# Side-chain substitutions in a minibinder against an archaeal UPF0310 protein

The binding site on the archaeal UPF0310 protein ENG66_05495 posed a mixed chemical problem. Much of it lay in loops, where aromatic rings sat among lysines, arginines and polar groups. A binder had to cover the nonpolar surfaces while replacing the hydrogen bonds that their neighbours would otherwise make with water.

Target sequence: MDYWLCVTNQDNWRVVVSRGIWGVSERFRRSIELVKPGDKLVFYLVQEKHEGELVPSRVVGVMSVVSEPFVDKRKIFKPAGSAGEEIFPYRVRVKKELIPKGWVEFKPLVDKLKFIKNKQYWTGALRRAMVKIPKEDYELLVQELKKVS

Starting minibinder, 92 residues: MEEAFKEVKKFADELAKKEGKIEPTEELKKEIEKYLEILTVENIEKVEDPKLREDLKDMRDALIGFYENNYGYFGFGDGEIDEYLRRKRRNQ

The predicted pose of the binder on its target:
Amino acid sequence: MDYWLCVTNQDNWRVVVSRGIWGVSERFRRSIELVKPGDKLVFYLVQEKHEGELVPSRVVGVMSVVSEPFVDKRKIFKPAGSAGEEIFPYRVRVKKELIPKGWVEFKPLVDKLKFIKNKQYWTGALRRAMVKIPKEDYELLVQELKKVS
Amino acid sequence: MEEAFKEVKKFADELAKKEGKIEPTEELKKEIEKYLEILTVENIEKVEDPKLREDLKDMRDALIGFYENNYGYFGFGDGEIDEYLRRKRRNQ
Repeated sequence: MDYWLCVTNQDNWRVVVSRGIWGVSERFRRSIELVKPGDKLVFYLVQEKHEGELVPSRVVGVMSVVSEPFVDKRKIFKPAGSAGEEIFPYRVRVKKELIPKGWVEFKPLVDKLKFIKNKQYWTGALRRAMVKIPKEDYELLVQELKKVS
Repeated sequence: MEEAFKEVKKFADELAKKEGKIEPTEELKKEIEKYLEILTVENIEKVEDPKLREDLKDMRDALIGFYENNYGYFGFGDGEIDEYLRRKRRNQ
């Protein structure tokens, strides 16, 4: 059983939750091809401006993987930024495991997370749509998410 | 080139301190792009001091991380952002 941190935004997190599908671009095909049924996906959202206020980068939930990886070019995700046309065709099916009512601000956890090697320049660890994380980091994130349930 | 790297470090340190508290304006986007044009893969590979080279790679990764996360791009491969920025500058 492997544990993954998945990087997205609020709009595409809504798609993940409503459609039960997580998807990545060609660049992360090799990462998602390592995903197996039973793996856990923890979702991280980038900072965003909502109604004139900056919402910080945050952890929002856990989904369980329930399929092998597959390819699907149907447009269900919103393109990120000005890139405009991203379909995210390399996909897995997921089901809800832990979807709290609140969210957990990410930055205060950085010093405790083993997968983040450079604590000063920690945002570099979040350049990838998916990154495998140690079980210990997964458990810490789950504990924090339970506090905002 | 070394003076440019000192300036980049000052910027990267300030940006890292303010992550989560700084609005991603168009002005900040352009400032990040300016420093990424200094922190190209090619420029960093020319640095002889292994400690400085490693630090510059970490600064580069952090700037790219902020840029991708806040300005709507995910998953530039190694060096692809360098080519993207060259094309963007050429079209101005």

All complexes were computer models, so the outcomes drawn from them were predictions rather than measurements. Each variant was compared with its parent, the best design up to that point. Target residues are labelled as such, and all others belong to the binder.

## Helix 1, helix 4 and their adjoining loops

A12->M lengthened a helix 1 side chain that rested against target Y121. Predicted binding was essentially unchanged, and the starting design remained the parent. Methionine met the same ring and found no additional partner, which suggested that the extra nonpolar length had little to offer there.

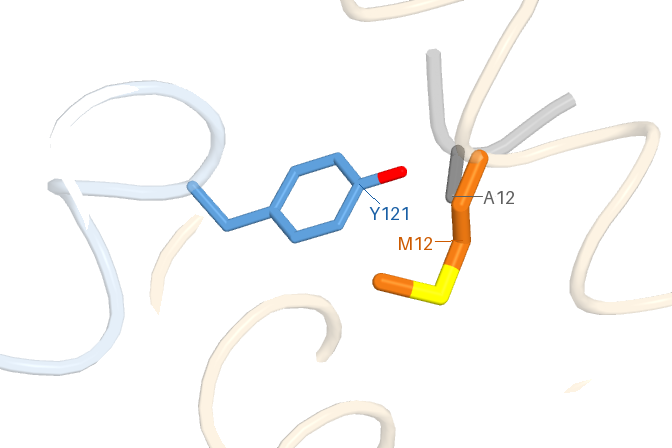
A12->M beside target Y121, with the old side chain in gray, the new one in orange and the target in blue. Here and below, any dashes link polar atoms that lie close in one sampled model; some don't hold up in repeat predictions, and the text doesn't count them.

The next variant combined D13->E, E19->Q and N69->L. In the parent, D13 on helix 1 hydrogen-bonded to target Q120 and Y121, loop residue E19 lay against target W122 and T123, and N69 on helix 4 touched target V46. The predicted effect was neutral, and the set was dropped. Q19 kept the same neighbours and L69 added target T123 and L126, but E13 only grazed its partners, so gains and losses may have cancelled.

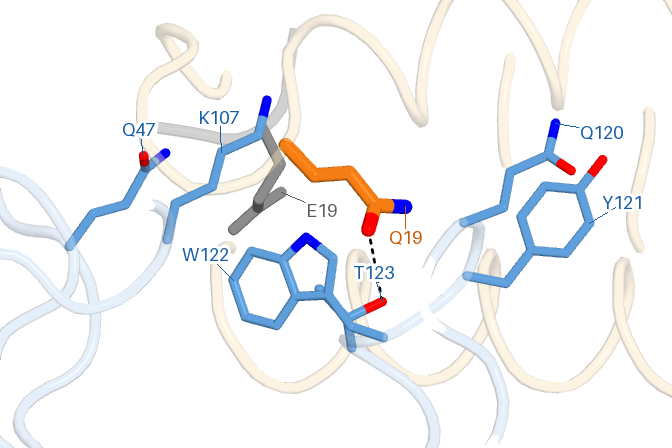
E19->Q among target Q47, K107, W122 and T123.

A16->R in helix 1 was tested with D61->H in helix 4 and G77->D in a loop. A16 had contacted target Y121, D61 had formed a salt bridge with target R127, and G77 had brushed target R27. The modelled interaction became weaker, and the variant was discarded. It could not be placed reliably on the target, leaving crowding by arginine and loss of the salt bridge as possibilities only.

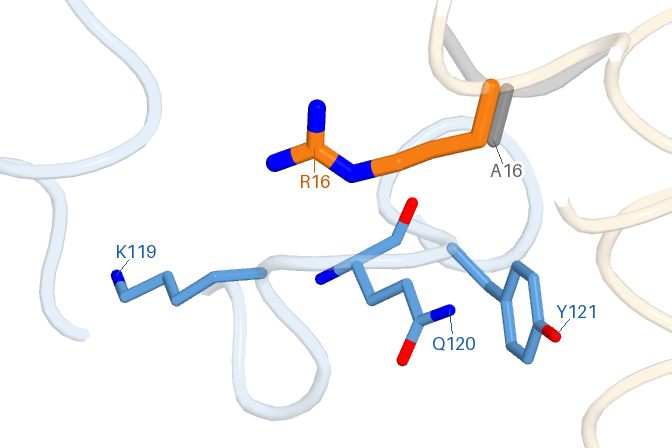
A16->R near target K119, Q120 and Y121.

E23->N, Y71->I and F76->Y altered, respectively, a loop salt bridge to target K49, a faint helix 4 contact with target G81 and S82, and a loop residue whose backbone bonded to target R127. Predicted binding stayed about level, and the parent was retained. N23 hydrogen-bonded to target K49, I71 made no lasting contact, and Y76 engaged target R27, S82 and A83. These new contacts may have offset the lost charge pair.

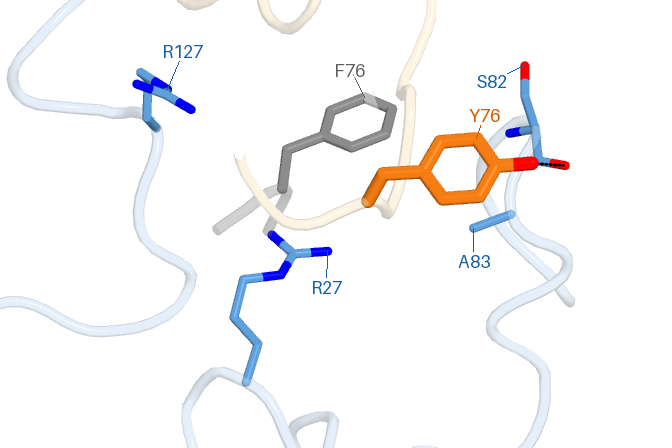
F76->Y with target R27, S82, A83 and R127.

Another variant joined E19->P, A62->I and F74->M. E19 had lain against target W122 and T123, while loop residue F74 had skimmed target V7 and F28. A62 in helix 4 had touched target Y121 and bonded through its backbone to target T123. The predicted effect was strongly negative, and none was kept. No dependable complex emerged, but proline may have distorted the loop, or branched isoleucine may have held helix 4 away from the target.

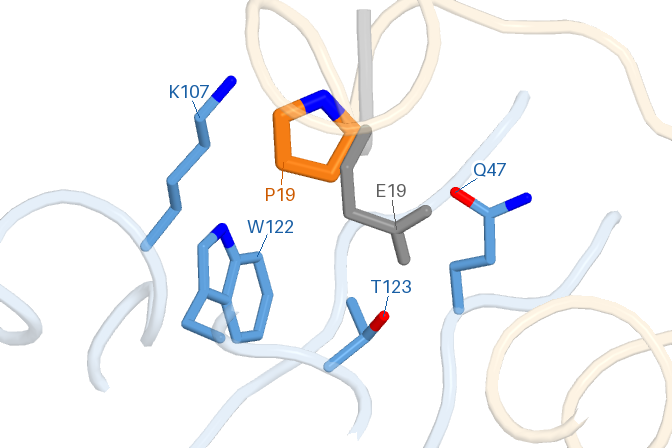
E19->P laid onto the parent's pose, near target Q47, K107, W122 and T123.

## Helix 4 along target residues 118 to 127

D58->N and A62->G both fell in helix 4, where D58 had hydrogen-bonded to target N118 and A62 had contacted target Y121 and T123. The modelled interaction became much stronger, and this variant became the parent. N58 rested against target N118, while G62 kept the backbone bond to target T123 but no longer met the tyrosine. Removing a methyl group may have let the helix sit more comfortably, or a neutral amide may have been easier to bury than a carboxylate. The two contributions were not separated.

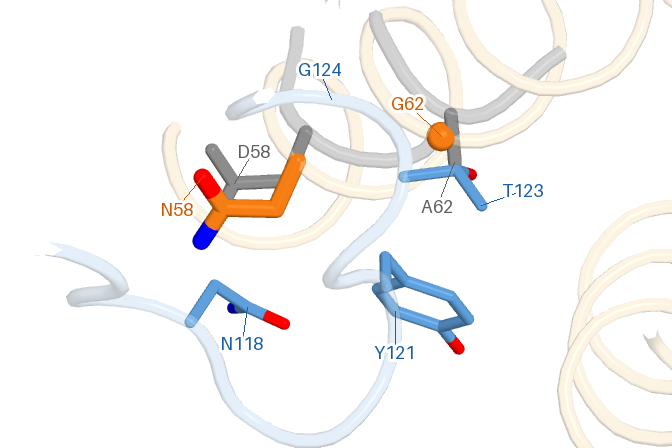
A62->G and D58->N facing target N118, Y121, T123 and G124.

D13->E was then combined with D61->Y and D78->Y. D13 had bonded to target Q120 and Y121, and both D61 and the helix 5 residue D78 had formed salt bridges with target R127. Predicted binding was probably reduced, so the parent stood. Y61 reached target N118, G124 and A125, Y78 had no stable partner, and E13 made only glancing contact. Aromatic surface seemed a poor exchange for two carboxylates around an arginine.

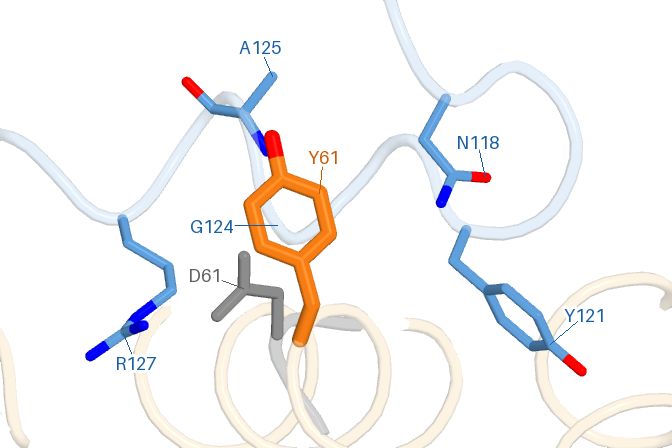
D61->Y among target N118, G124, A125 and R127.

## The end of helix 1 and the following loop

G20->Y came with F66->L in helix 4 and G72->S in the loop beyond that helix. The G20 backbone had bonded to target Q47, F66 had lightly touched target Q47 and T123, and G72 had grazed target G81. The modelled interaction was about as strong as before, and the substitutions were not retained. Y20 kept the backbone bond and lay against target W122 and T123, L66 remained peripheral, and S72 bonded to target S82. E19 lost target W122 and D78 lost its salt bridge, perhaps balancing those gains.

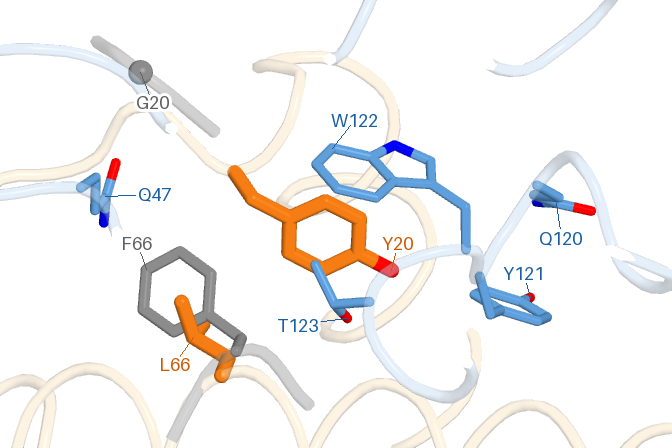
G20->Y and F66->L near target Q47, W122 and T123, with the parent laid onto the new pose.

K17->E reversed the charge of a helix 1 residue whose backbone hydrogen-bonded to target K107. Predicted binding improved, and E17 was carried forward. The backbone bond persisted, and N69 gained a bond to the main chain of target L126. Although no new salt bridge appeared, an acid probably suited the neighbourhood of the target lysine better than another positive charge did.

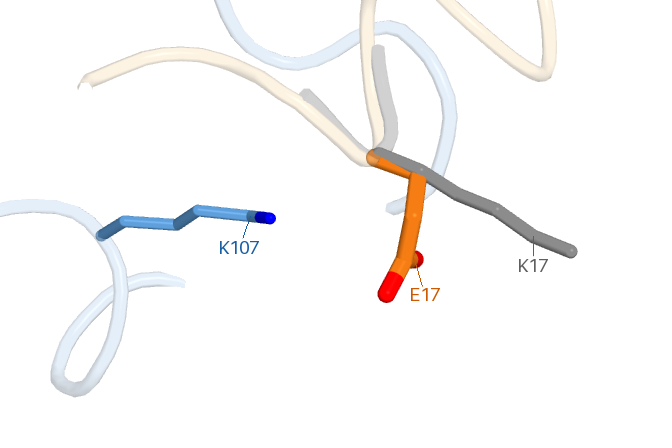
K17->E beside target K107.

G20->L placed a branched side chain on the loop residue that bonded to target Q47. The predicted effect was large and negative, so glycine stayed. L20 lay against target P56, E105 and K107, and the backbones of both residue 20 and I22 lost their bonds to target Q47. Leucine may have pulled the loop into a less favorable position. The explanation was incomplete, however, since bulky tyrosine had been tolerated here and earlier variants had lost the G20 bond without evident cost.

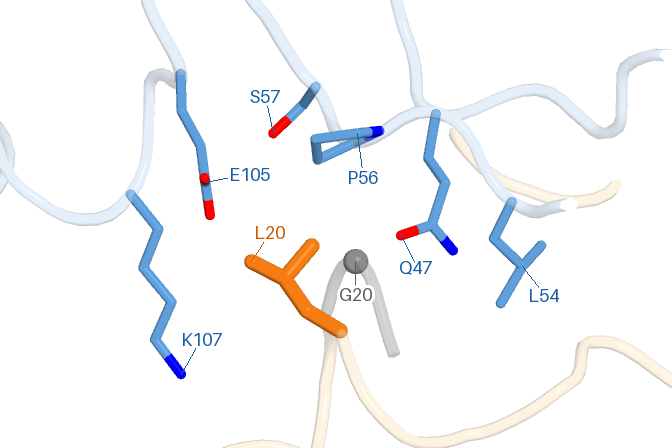
G20->L among target Q47, P56, E105 and K107.

## Contacts around target Q47, K49 and R127

D13->H, E23->R and D61->F replaced three acids. D13 had bonded to target Q120 and Y121, E23 had paired with target K49, and D61 had paired with target R127. Predicted binding was sharply reduced, and the set was rejected. H13 held only target Q120, R23 brought a positive charge close to target K49, and F61 lay along target G124, A125 and R127 without a salt bridge. Poorer charge complementarity was the likely cause, though no single substitution could be blamed.

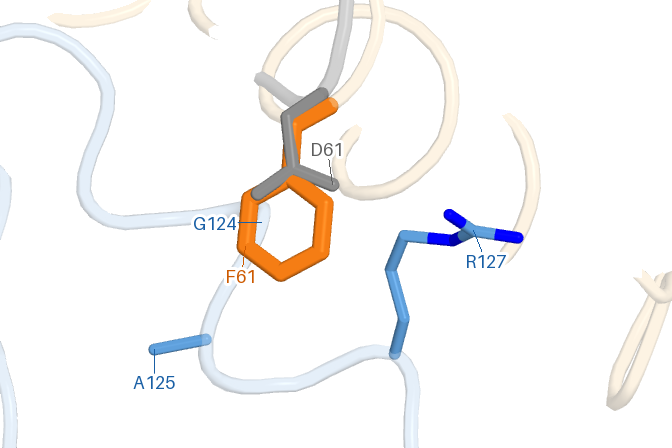
D61->F against target G124, A125 and R127.

K21->Q, F66->Y and G79->E changed positions with little direct involvement. Loop residue K21 had brushed target Q47 and L54, F66 had skimmed target Q47 and T123, and G79 in helix 5 had no regular partner. The modelled interaction strengthened, and all three entered the parent. Y66 hydrogen-bonded to target Q47, plausibly through its added hydroxyl, while Q21 stayed marginal and E79 unengaged. E19 gained contact with target Q47 and bonds to target S57 and K107. This polar network may have outweighed the lost I22 backbone bond and a lost salt bridge between E68 and target R127.

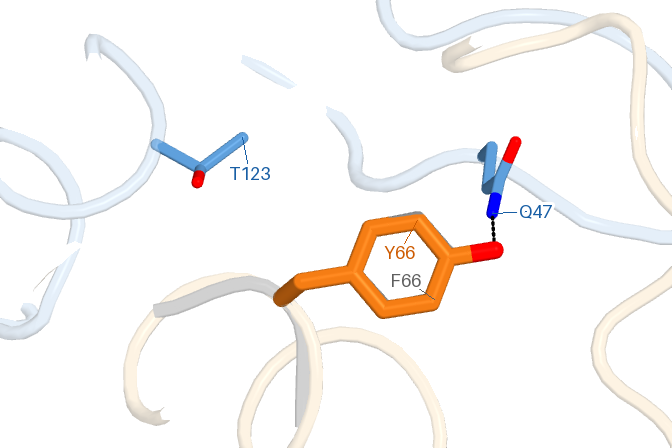
F66->Y next to target Q47 and T123.

## The loop facing target S57 and W122

K9->Y in helix 1 accompanied E19->H and Q21->W. K9 had lightly touched target Q120 and Y121, and Q21 had grazed target L54 and K107, whereas E19 had engaged target Q47, S57, K107 and W122. A much weaker modelled interaction resulted, leaving the parent in place. Neither Y9 nor W21 made substantial contact. H19 stayed against target W122 but lost target Q47 and S57, and Y66 lost its hydrogen bond, pointing to disruption of the polar network as one likely cause.

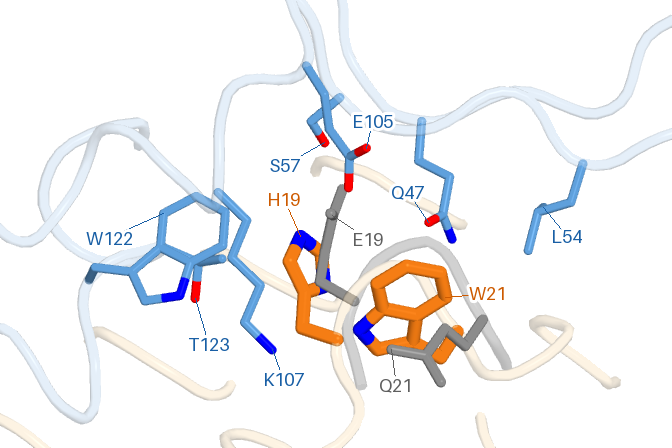
E19->H and Q21->W near target Q47, S57, E105, K107 and W122.

E19->D shortened the same loop residue, alongside I64->E in helix 4 and G72->N. I64 had rested against target R127, and G72 had brushed target S82. The predicted effect was negative, and the variant was set aside. D19 kept target S57 and W122 but lost target Q47 and K107. E64 formed a salt bridge with target R127 as D78 lost its own, and N72 made only slight contacts. The shorter acid may have been unable to span all of the glutamate's partners.

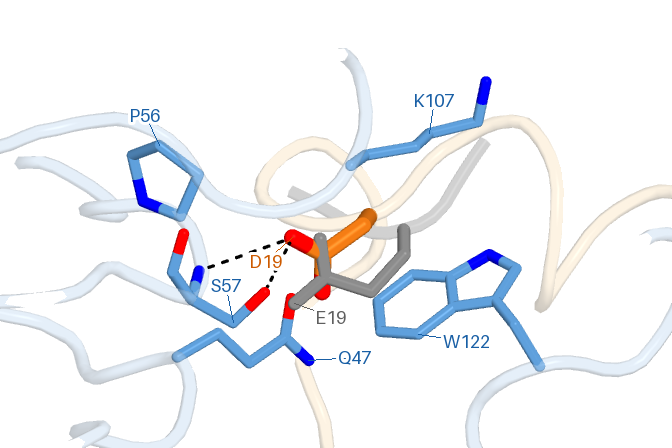
E19->D with target Q47, S57, K107 and W122.

E19->N alone put a short, neutral amide in place of the glutamate that touched target Q47, S57, K107 and W122. Predicted binding was reduced, and E19 was retained. Asparagine preserved the contacts with target K107 and W122 but lost the other two. Because the longer glutamine had been tolerated in an earlier background, reach may have mattered here as well as charge.

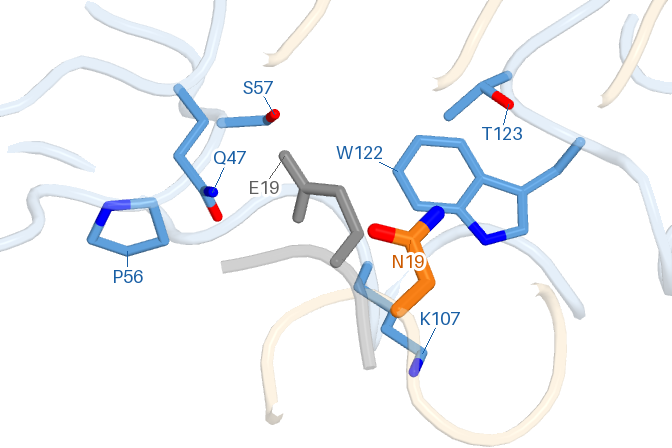
E19->N with target Q47, S57, K107 and W122.

## The helices facing target Y44 and Y121

D13->E was combined with N58->Y and N69->Q. D13 had bonded to target Q120 and Y121, N58 had touched target N118, and N69 had contacted target V46 and the backbone of target L126. The predicted effect was positive, and all three were kept. Y58 spread across target K117, N118 and Y121, Q69 hydrogen-bonded to target Y44 while still touching target V46, and E13 bonded to target Q120 and lay against target Y121. The larger side chains probably covered the surface more fully, although their individual shares were unresolved.

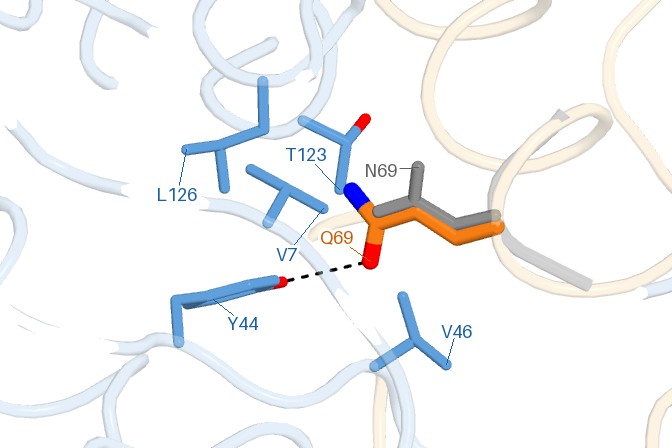
N69->Q among target Y44, V46, T123 and L126.

## The interface as a whole

That variant was the best overall, with predicted binding greatly improved over the start. Its net substitutions were D13->E, K17->E, K21->Q, D58->Y, A62->G, F66->Y, N69->Q and G79->E.

Final sequence: MEEAFKEVKKFAEELAEKEGQIEPTEELKKEIEKYLEILTVENIEKVEDPKLREDLKYMRDGLIGYYEQNYGYFGFGDEEIDEYLRRKRRNQ

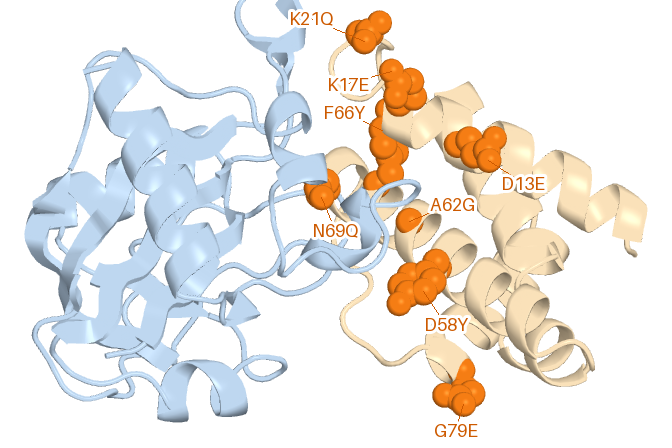
The final complex, with the target in pale blue, the binder in pale orange and side chains that differ from the start as orange spheres.

The predictions favored a binder that surrounded target Y121 with A12, E13, Y58 and M59, and that kept position 62 as small as glycine where its backbone met target T123. They favored hydrogen-bonding side chains further along helix 4, with Y66 and N70 facing target Q47 and Q69 facing target Y44. Acids suited the basic surroundings: E17 near target K107, E23 at target K49, E68 at target R27, and D61 and D78 at target R127. In the loop after helix 1, the models preferred a full-length glutamate at 19, followed by a residue such as glycine that kept the backbone close to target Q47.

The clearest things to avoid were lysine at 17, asparagine at 19 and leucine at 20, each tested through a single substitution. Evidence from combined substitutions also argued against proline, histidine or aspartate at 19, a positive charge at 23, loss of the acid at 61 and a bulky side chain at 62.